# Nanobody design against a Vibrio Cro/Cl family transcriptional regulator

Target sequence, possibly a single domain: MNKLREFLNGLSPIDQSQFATDCGTTIASLRTAISKKSKLGAALCMKIEVQSHQKVTRLDLLSTTDCLAIWPNEFNRSNLELNL

Starting nanobody, numbered sequentially along the chain: EVQLVESGGGLVQPGGSLRLSCAASGRTSGLKAYGWFRQAPGKGRELVASIPSSTSITYYPDSVEGRFTISRDNAKRMVYLQMNSLRAEDTAVYYCAATEEVTLDFVFDYWGQGTQVTVSS

Predicted starting complex, target first:
Amino acid sequence: MNKLREFLNGLSPIDQSQFATDCGTTIASLRTAISKKSKLGAALCMKIEVQSHQKVTRLDLLSTTDCLAIWPNEFNRSNLELNL
Amino acid sequence: EVQLVESGGGLVQPGGSLRLSCAASGRTSGLKAYGWFRQAPGKGRELVASIPSSTSITYYPDSVEGRFTISRDNAKRMVYLQMNSLRAEDTAVYYCAATEEVTLDFVFDYWGQGTQVTVSS
Repeated sequence: MNKLREFLNGLSPIDQSQFATDCGTTIASLRTAISKKSKLGAALCMKIEVQSHQKVTRLDLLSTTDCLAIWPNEFNRSNLELNL
Repeated sequence: EVQLVESGGGLVQPGGSLRLSCAASGRTSGLKAYGWFRQAPGKGRELVASIPSSTSITYYPDSVEGRFTISRDNAKRMVYLQMNSLRAEDTAVYYCAATEEVTLDFVFDYWGQGTQVTVSS
């Protein structure tokens, strides 16, 4: 979530709002989730990764465990170089 | 349906600069992103720049980062690629592309005819 906060803070206010709209949400909703450290849904995490051009990834937004469970074909221990 | 027409290609010396232009026409209101791709002889097509239609959140691969700049003018339906510090390995056909849906693998829906860029002494 810190990566998402930093990414948003680097955008103009107009681009922040438009980015959130492009992800199917609002900037207010993203800011609330960041502040409360809420878990984002899988679909929203994917849209954030796509719309940020991977500057914010699904691994920046969800735990490694969650990413392995949701996208097992895209993530595995050898691809992620995980520390448990 | 969307039509894309590139211009501005040519011969340039190493270290030189070139600006490519792309004119978009047709039903452009549904477009979500524009991109520039290049293809050298015998190689696959590679993305060199992308810009959303709605923001300035640009993307560049490491091979051109800091040398190439994508921009757009939505009022004129124009997309530009400013290429600086050109090298021989930048020699390729450059394509303007556009898409109605942004994906992680940069699959684009519409393509121009291409414009040749040759960097040679």

All structures and effects on binding here are computed rather than measured, reflecting how a prediction model judges each interface.

## Variant 1: Ser54 to Arg

What does arginine do at this position in the nanobody's CDR2 loop?

Prediction: The variant ranks higher than the starting design. Ser54 lies against target Gln18 and hydrogen-bonds to target Asp22. Arginine keeps the Gln18 contact and forms a salt bridge with Asp22, a charge pairing that probably explains the gain. This variant becomes the template, the best design so far and the basis for further substitutions.

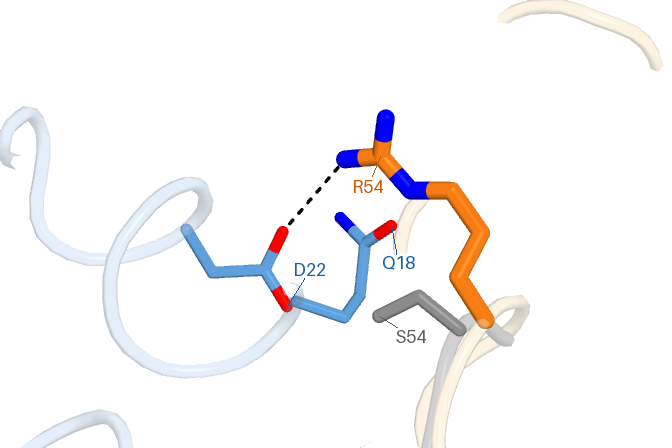
Ser54 to Arg beside target Gln18 and Asp22, with the old side chain gray, the new one orange and target residues blue. The close-ups each come from a single predicted structure, whose polar contacts are dashed; a bond that most other predictions lack is treated as absent in the text.

## Variant 2: Ser50 to Arg and Ser56 to Asp

How do two new charges in CDR2 fare?

Prediction: The pair scores far below the template, with no reliable binding pose. Binder Ser50 has no consistent target contact in the template, while Ser56 grazes target Asp15. Aspartate could repel that residue, but the arginine may also be responsible.

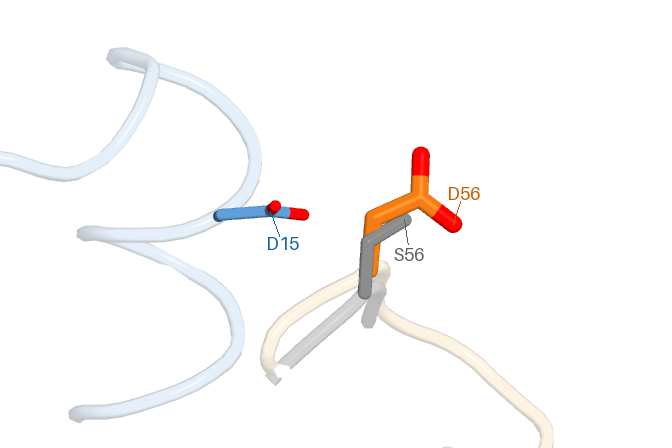
Ser56 to Asp, shown with target Asp15.

## Variant 3: Thr55 to Ser and Ile57 to Leu

What follows from two conservative substitutions in CDR2?

Prediction: The variant underperforms badly in silico, and its placement is uncertain. In the template, Thr55 rests on target Gln18, while Ile57 meets hydrophobic Phe7, Leu11 and Phe19 and makes a backbone hydrogen bond to target His53. Both substitutions remove branching next to the backbone, which may matter for this fit, but their effects cannot be separated.

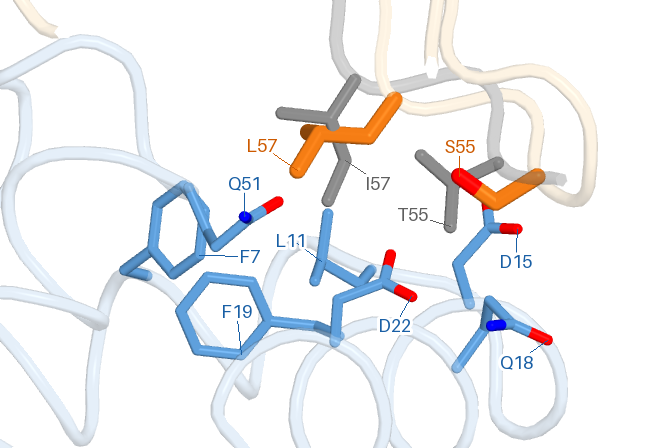
Thr55 to Ser and Ile57 to Leu, with target residues including Phe7, Leu11, Gln18 and Phe19.

## Variant 4: Val102 to Pro

How does CDR3 respond to proline here?

Prediction: The substitution is neutral. Valine sits against target Val50, whereas proline only brushes Val50 and Gln51. Close packing here therefore seems dispensable. The template keeps valine.

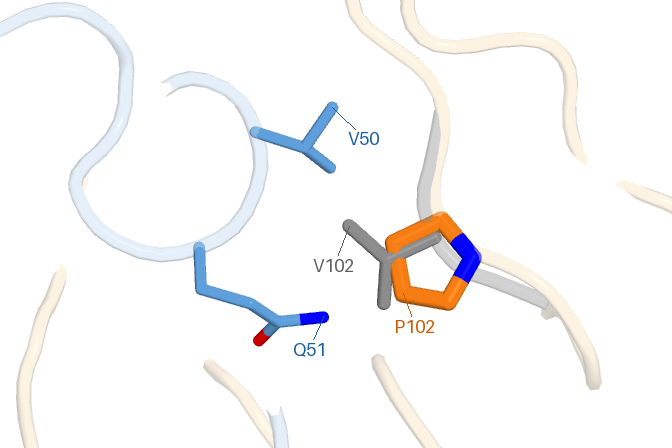
Val102 to Pro beside target Val50 and Gln51.

## Variant 5: Ala33 to Asp

What is the effect of an acidic side chain in CDR1?

Prediction: This variant scores far above the template and replaces it. Alanine makes no lasting target contact, but aspartate hydrogen-bonds to target His53. Three more contacts appear: binder Pro52 with His53, binder Thr55 with target Asp15, and binder Ile57 with target Ser52. A carboxylate is a good partner for histidine, and this bond may help seat CDR2.

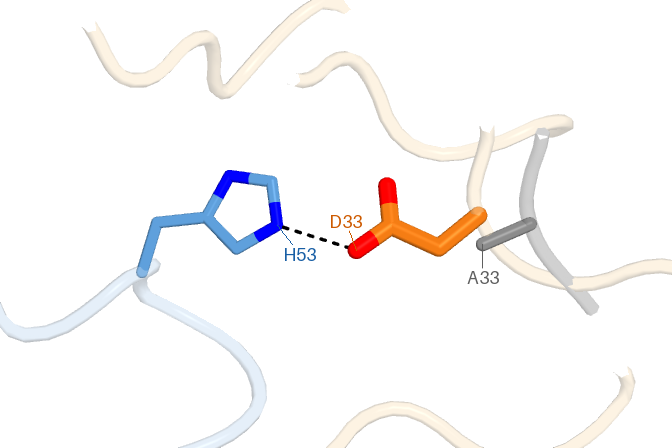
Ala33 to Asp beside target His53.

## Variant 6: Pro52 to Leu

What happens when leucine replaces the CDR2 proline?

Prediction: The variant ranks about level with the template, which stays unchanged. Leucine keeps proline's contact with target His53 and also reaches Gln51. Binder Thr55 shifts from target Asp15 to Phe19, Ile57 loses Phe19, and Ser56 loses a backbone hydrogen bond to Asp15. The gains and losses appear to cancel.

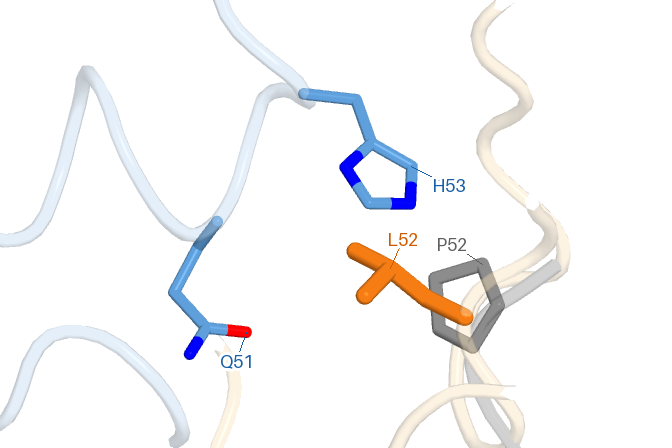
Pro52 to Leu beside target Gln51 and His53.

## Variant 7: Arg54 to Lys

How does lysine compare with arginine in CDR2?

Prediction: It is strongly deleterious. Arginine touches target Gln18 and pairs with Asp22, while lysine holds no stable target contact. Positive charge alone seems insufficient. Arginine's broad guanidinium group may offer a hydrogen-bonding geometry that lysine cannot match.

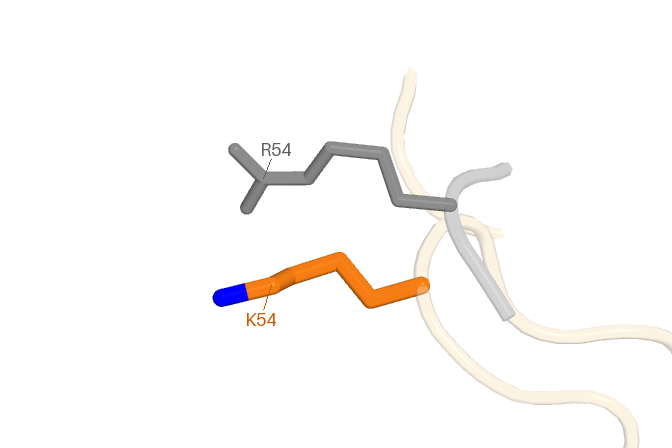
Arg54 to Lys, with the old binder laid onto the new pose and no target residue close enough to draw.

## Variant 8: Leu104 to Phe

What does an aromatic ring do at this CDR3 position?

Prediction: The variant ranks much lower than the template. Leucine nestles against target Met46, Glu49, Val50 and Gln54. Phenylalanine keeps Met46 and Gln54, including a backbone hydrogen bond to the latter, but loses Glu49 and Val50. The flat ring probably fits this largely helical surface less well than a branched aliphatic chain.

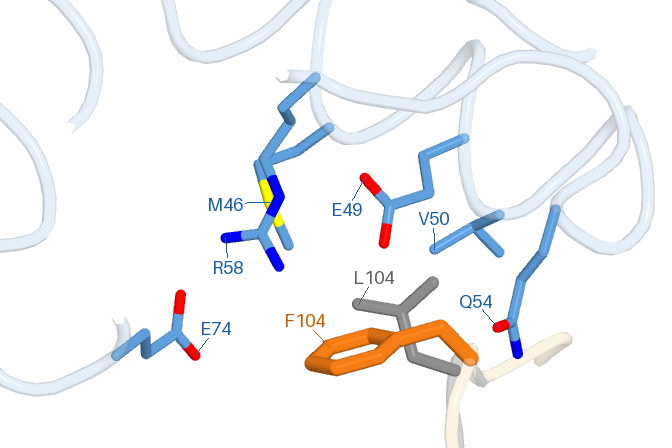
Leu104 to Phe, with target residues including Met46, Glu49, Val50 and Gln54.

## Variant 9: Thr58 to Ile

How does exchanging a hydroxyl for an ethyl group affect CDR2?

Prediction: The variant scores far below the template and has no dependable pose. Thr58 hydrogen-bonds to target Lys55 through the backbone, which isoleucine could in principle also do. The contacts do not explain the loss.

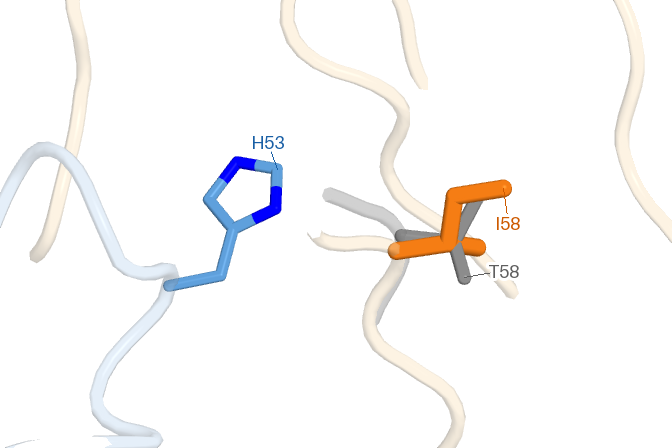
Thr58 to Ile near target His53, with the variant laid onto the earlier design's pose.

## Variant 10: Ser56 to Arg and Ile57 to Leu

What comes of changing these CDR2 neighbors together?

Prediction: The combination is highly deleterious, leaving the binding mode unresolved. In the template, Ser56 makes a backbone hydrogen bond to target Asp15, and Ile57 contacts target Phe7, Leu11, Phe19, Ser52, His53 and Lys55. Leucine also appears in variant 3, making it a suspect, but neither variant isolates it.

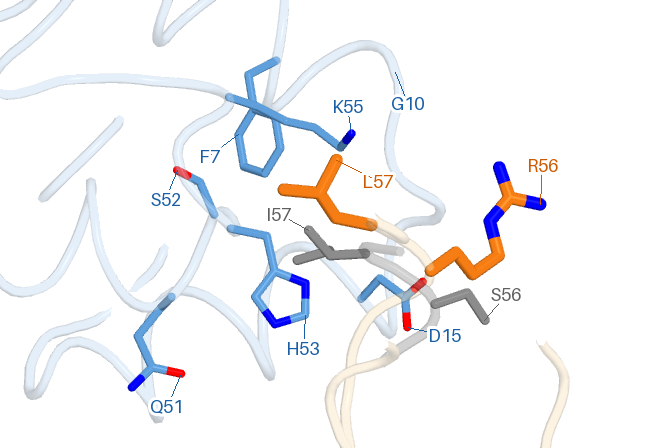
Ser56 to Arg and Ile57 to Leu near target Phe7, Asp15 and His53, with the variant laid onto the earlier design's pose.

## Variant 11: Asp33 to Ser and Val102 to Pro

How do these CDR1 and CDR3 substitutions combine?

Prediction: The variant ranks lower than the template. Serine loses aspartate's bond to target His53, and proline again only skims target Val50 and Gln51. Binder Pro52, Ile57 and Thr58 lose contacts with target His53, Ser52 and Lys55, respectively, although binder Glu101 gains a salt bridge to target Lys47. Since Pro102 alone is neutral on an earlier template, losing Asp33 is the likelier cause.

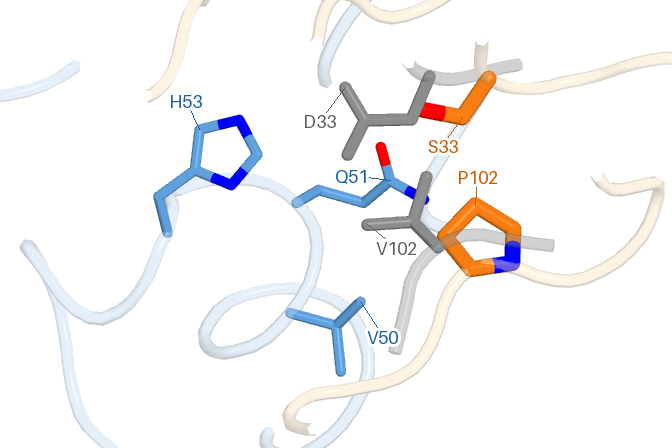
Asp33 to Ser and Val102 to Pro, with target Val50, Gln51 and His53.

## Variant 12: Val102 to Tyr and Leu104 to Phe

What do two aromatic substitutions do in CDR3?

Prediction: They underperform severely in silico, with no trustworthy pose. The template's valine and leucine both touch target Val50, where two rings may be too bulky. Phe104 alone already ranks much lower, so tyrosine's contribution is unknown.

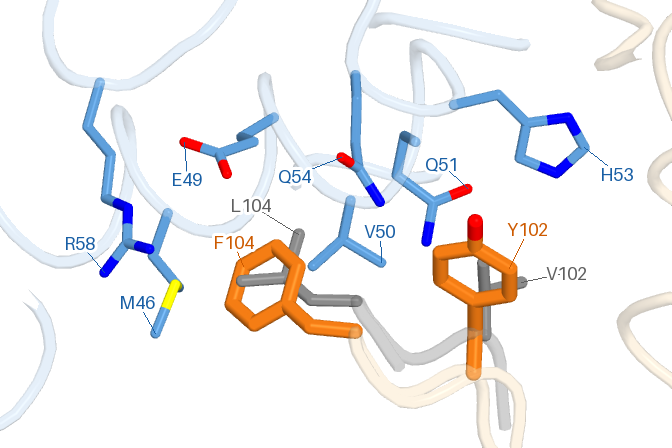
Val102 to Tyr and Leu104 to Phe, with target residues including Met46, Glu49, Val50 and Gln54.

## Variant 13: Pro52 to Leu and Ser53 to Ala

How does this adjacent CDR2 pair fare?

Prediction: It outperforms the template in silico and takes its place. Leucine adds target Gln51 to the His53 contact, with the same surrounding shifts as in variant 6. Neither serine nor alanine at binder position 53 holds a target contact. Because leucine alone is neutral, alanine seems to tip the balance, at least alongside leucine. The contacts do not show why.

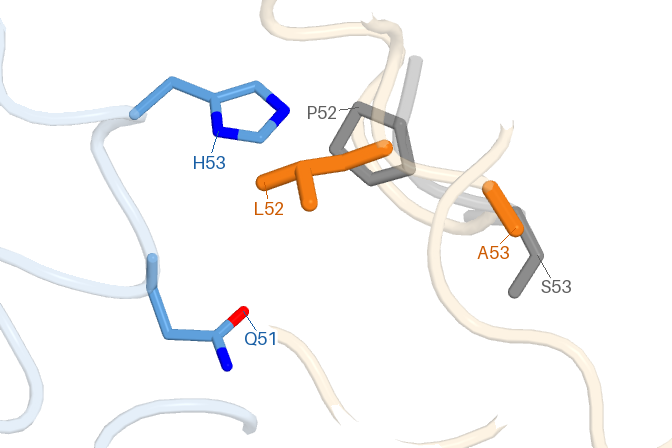
Pro52 to Leu and Ser53 to Ala, with target Gln51 and His53.

## Variant 14: Thr103 to Ser

What is the effect of removing a methyl group in CDR3?

Prediction: The variant scores below the template. Neither residue consistently touches the target, so the contacts offer no explanation. Threonine may help shape the loop between binder Val102 and Leu104.

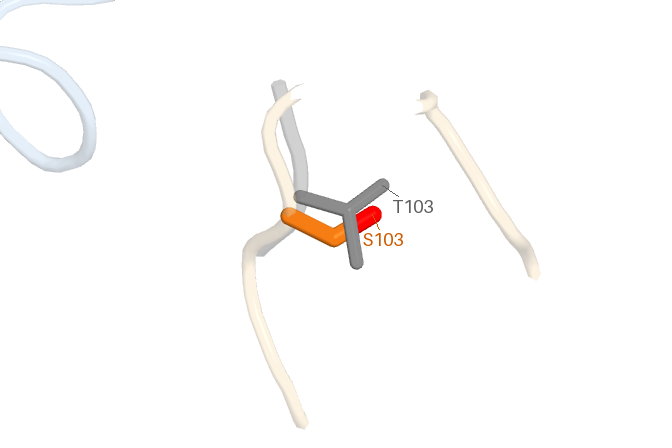
Thr103 to Ser, with no target residue close enough to draw.

## Variant 15: Asp33 to Ser and Arg54 to Thr

What happens when small polar residues replace charges in CDR1 and CDR2?

Prediction: The variant ranks far lower, and the model cannot place it reliably. It removes the carboxylate that bonds to target His53 and the positive charge that pairs with target Asp22. Both losses plausibly contribute, though their shares are unknown.

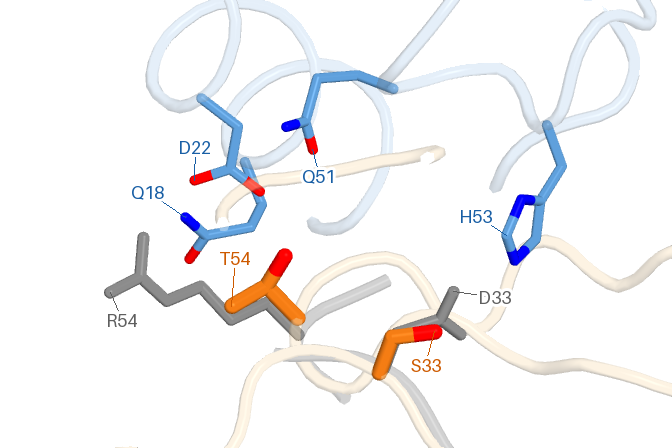
Asp33 to Ser and Arg54 to Thr with target Gln18, Asp22, Gln51 and His53, the variant laid onto the earlier design's pose.

## Variant 16: Asp33 to Glu

How does a longer acidic side chain behave in CDR1?

Prediction: The substitution is strongly deleterious. Glutamate still hydrogen-bonds to target His53, and binder Ile57 and Phe106 gain packing against that histidine. However, binder Leu104 loses its backbone hydrogen bond to target Gln54. The extra methylene may preserve one bond while shifting the wider interface.

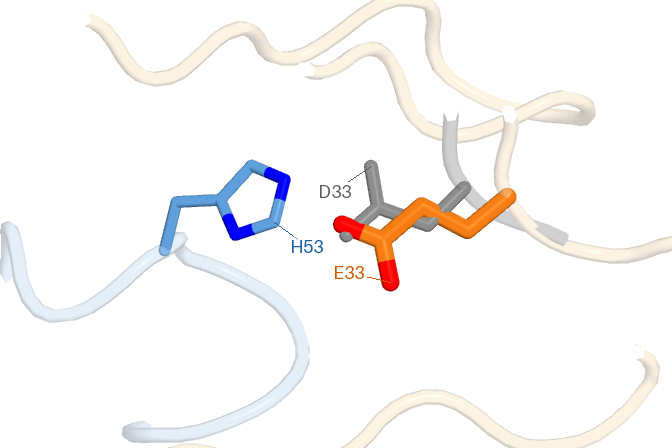
Asp33 to Glu beside target His53.

## Variant 17: Ser50 to Tyr and Tyr59 to Phe

What follows from adding one aromatic ring to CDR2 and removing another's hydroxyl?

Prediction: The pair scores well below the template, a large drop with no convincing pose. In the current template, binder Ser50 hydrogen-bonds to target His53 and Tyr59 lies against it. A bulky residue at binder position 50 may crowd the histidine, which would also fit variant 2, but neither variant tests that alone.

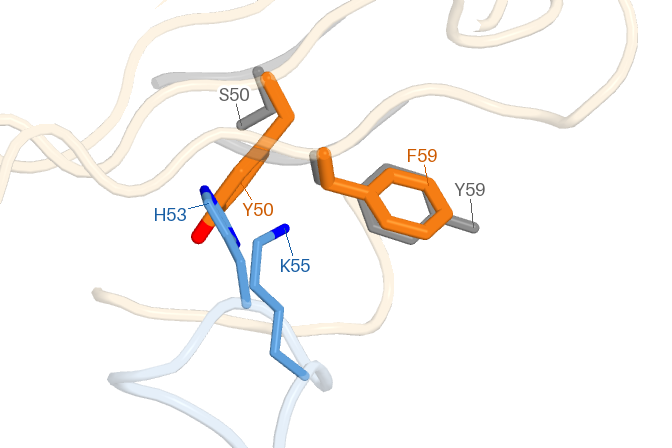
Ser50 to Tyr and Tyr59 to Phe near target His53 and Lys55, with the variant laid onto the earlier design's pose.

## Variant 18: Thr55 to Pro and Ile57 to Pro

How does CDR2 respond to two prolines?

Prediction: The variant ranks far lower, with no settled pose. The template's Thr55 contacts target Gln18 and Phe19, and Ile57 contacts target Phe7, Leu11 and Ser52. Proline restricts the backbone and removes its amide hydrogen, so either substitution could distort this stretch.

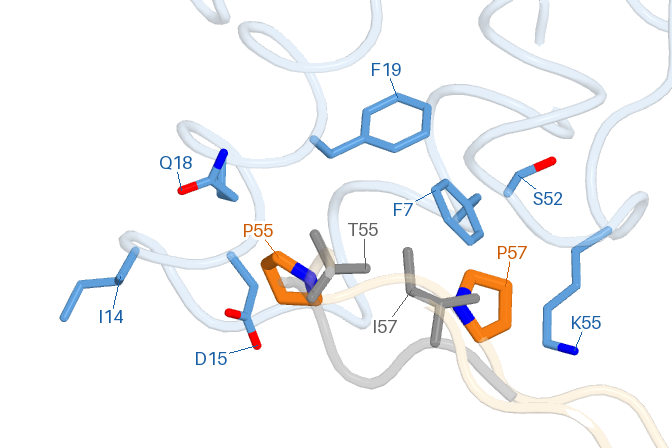
Thr55 to Pro and Ile57 to Pro near target Phe7, Gln18 and Phe19, with the variant laid onto the earlier design's pose.

## The resulting design

Variant 13 is the best overall, ranking far higher than the start with a confidently predicted interface. It carries Ala33 to Asp, Pro52 to Leu, Ser53 to Ala and Ser54 to Arg.

Final sequence: EVQLVESGGGLVQPGGSLRLSCAASGRTSGLKDYGWFRQAPGKGRELVASILARTSITYYPDSVEGRFTISRDNAKRMVYLQMNSLRAEDTAVYYCAATEEVTLDFVFDYWGQGTQVTVSS

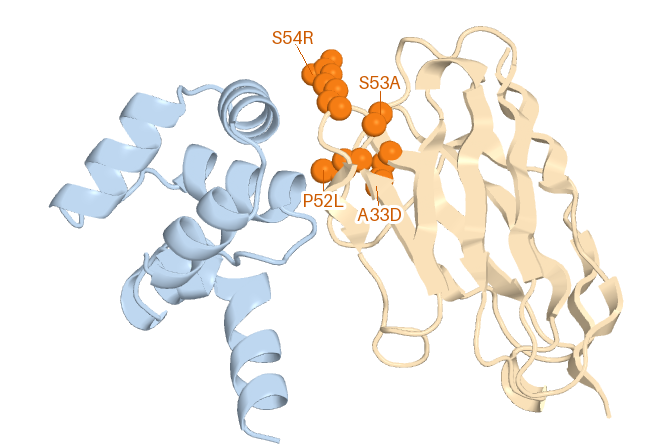
The whole final complex, with the target pale blue, the binder pale orange and side chains that differ from the start as orange spheres.

## What this target wants from a binder

The predictions favor specific polar partners for two target residues. His53, in a loop, is best served by the short carboxylate of binder Asp33, with Ser50 also hydrogen-bonding and Leu52 and Tyr59 packing against it. Asp22, on a helix, favors binder Arg54.

The modelled packing relies on branched side chains: binder Thr55 against target Gln18 and Phe19, Ile57 against target Phe7, Leu11 and Ser52, and Leu104 against target Glu49, Val50 and Gln54. Backbone hydrogen bonds join binder Thr58 to target Lys55 and binder Leu104 to target Gln54. Binder position 102 tolerates valine or proline, and Leu52 does best alongside Ala53.

The predictions disfavor several seemingly mild binder substitutions: Glu33, Lys54, Ile58, Ser103 and Phe104. Every paired change involving binder positions 50, 55, 56 or 57 also ranks far lower, so these are best left alone, although their individual tolerances remain untested.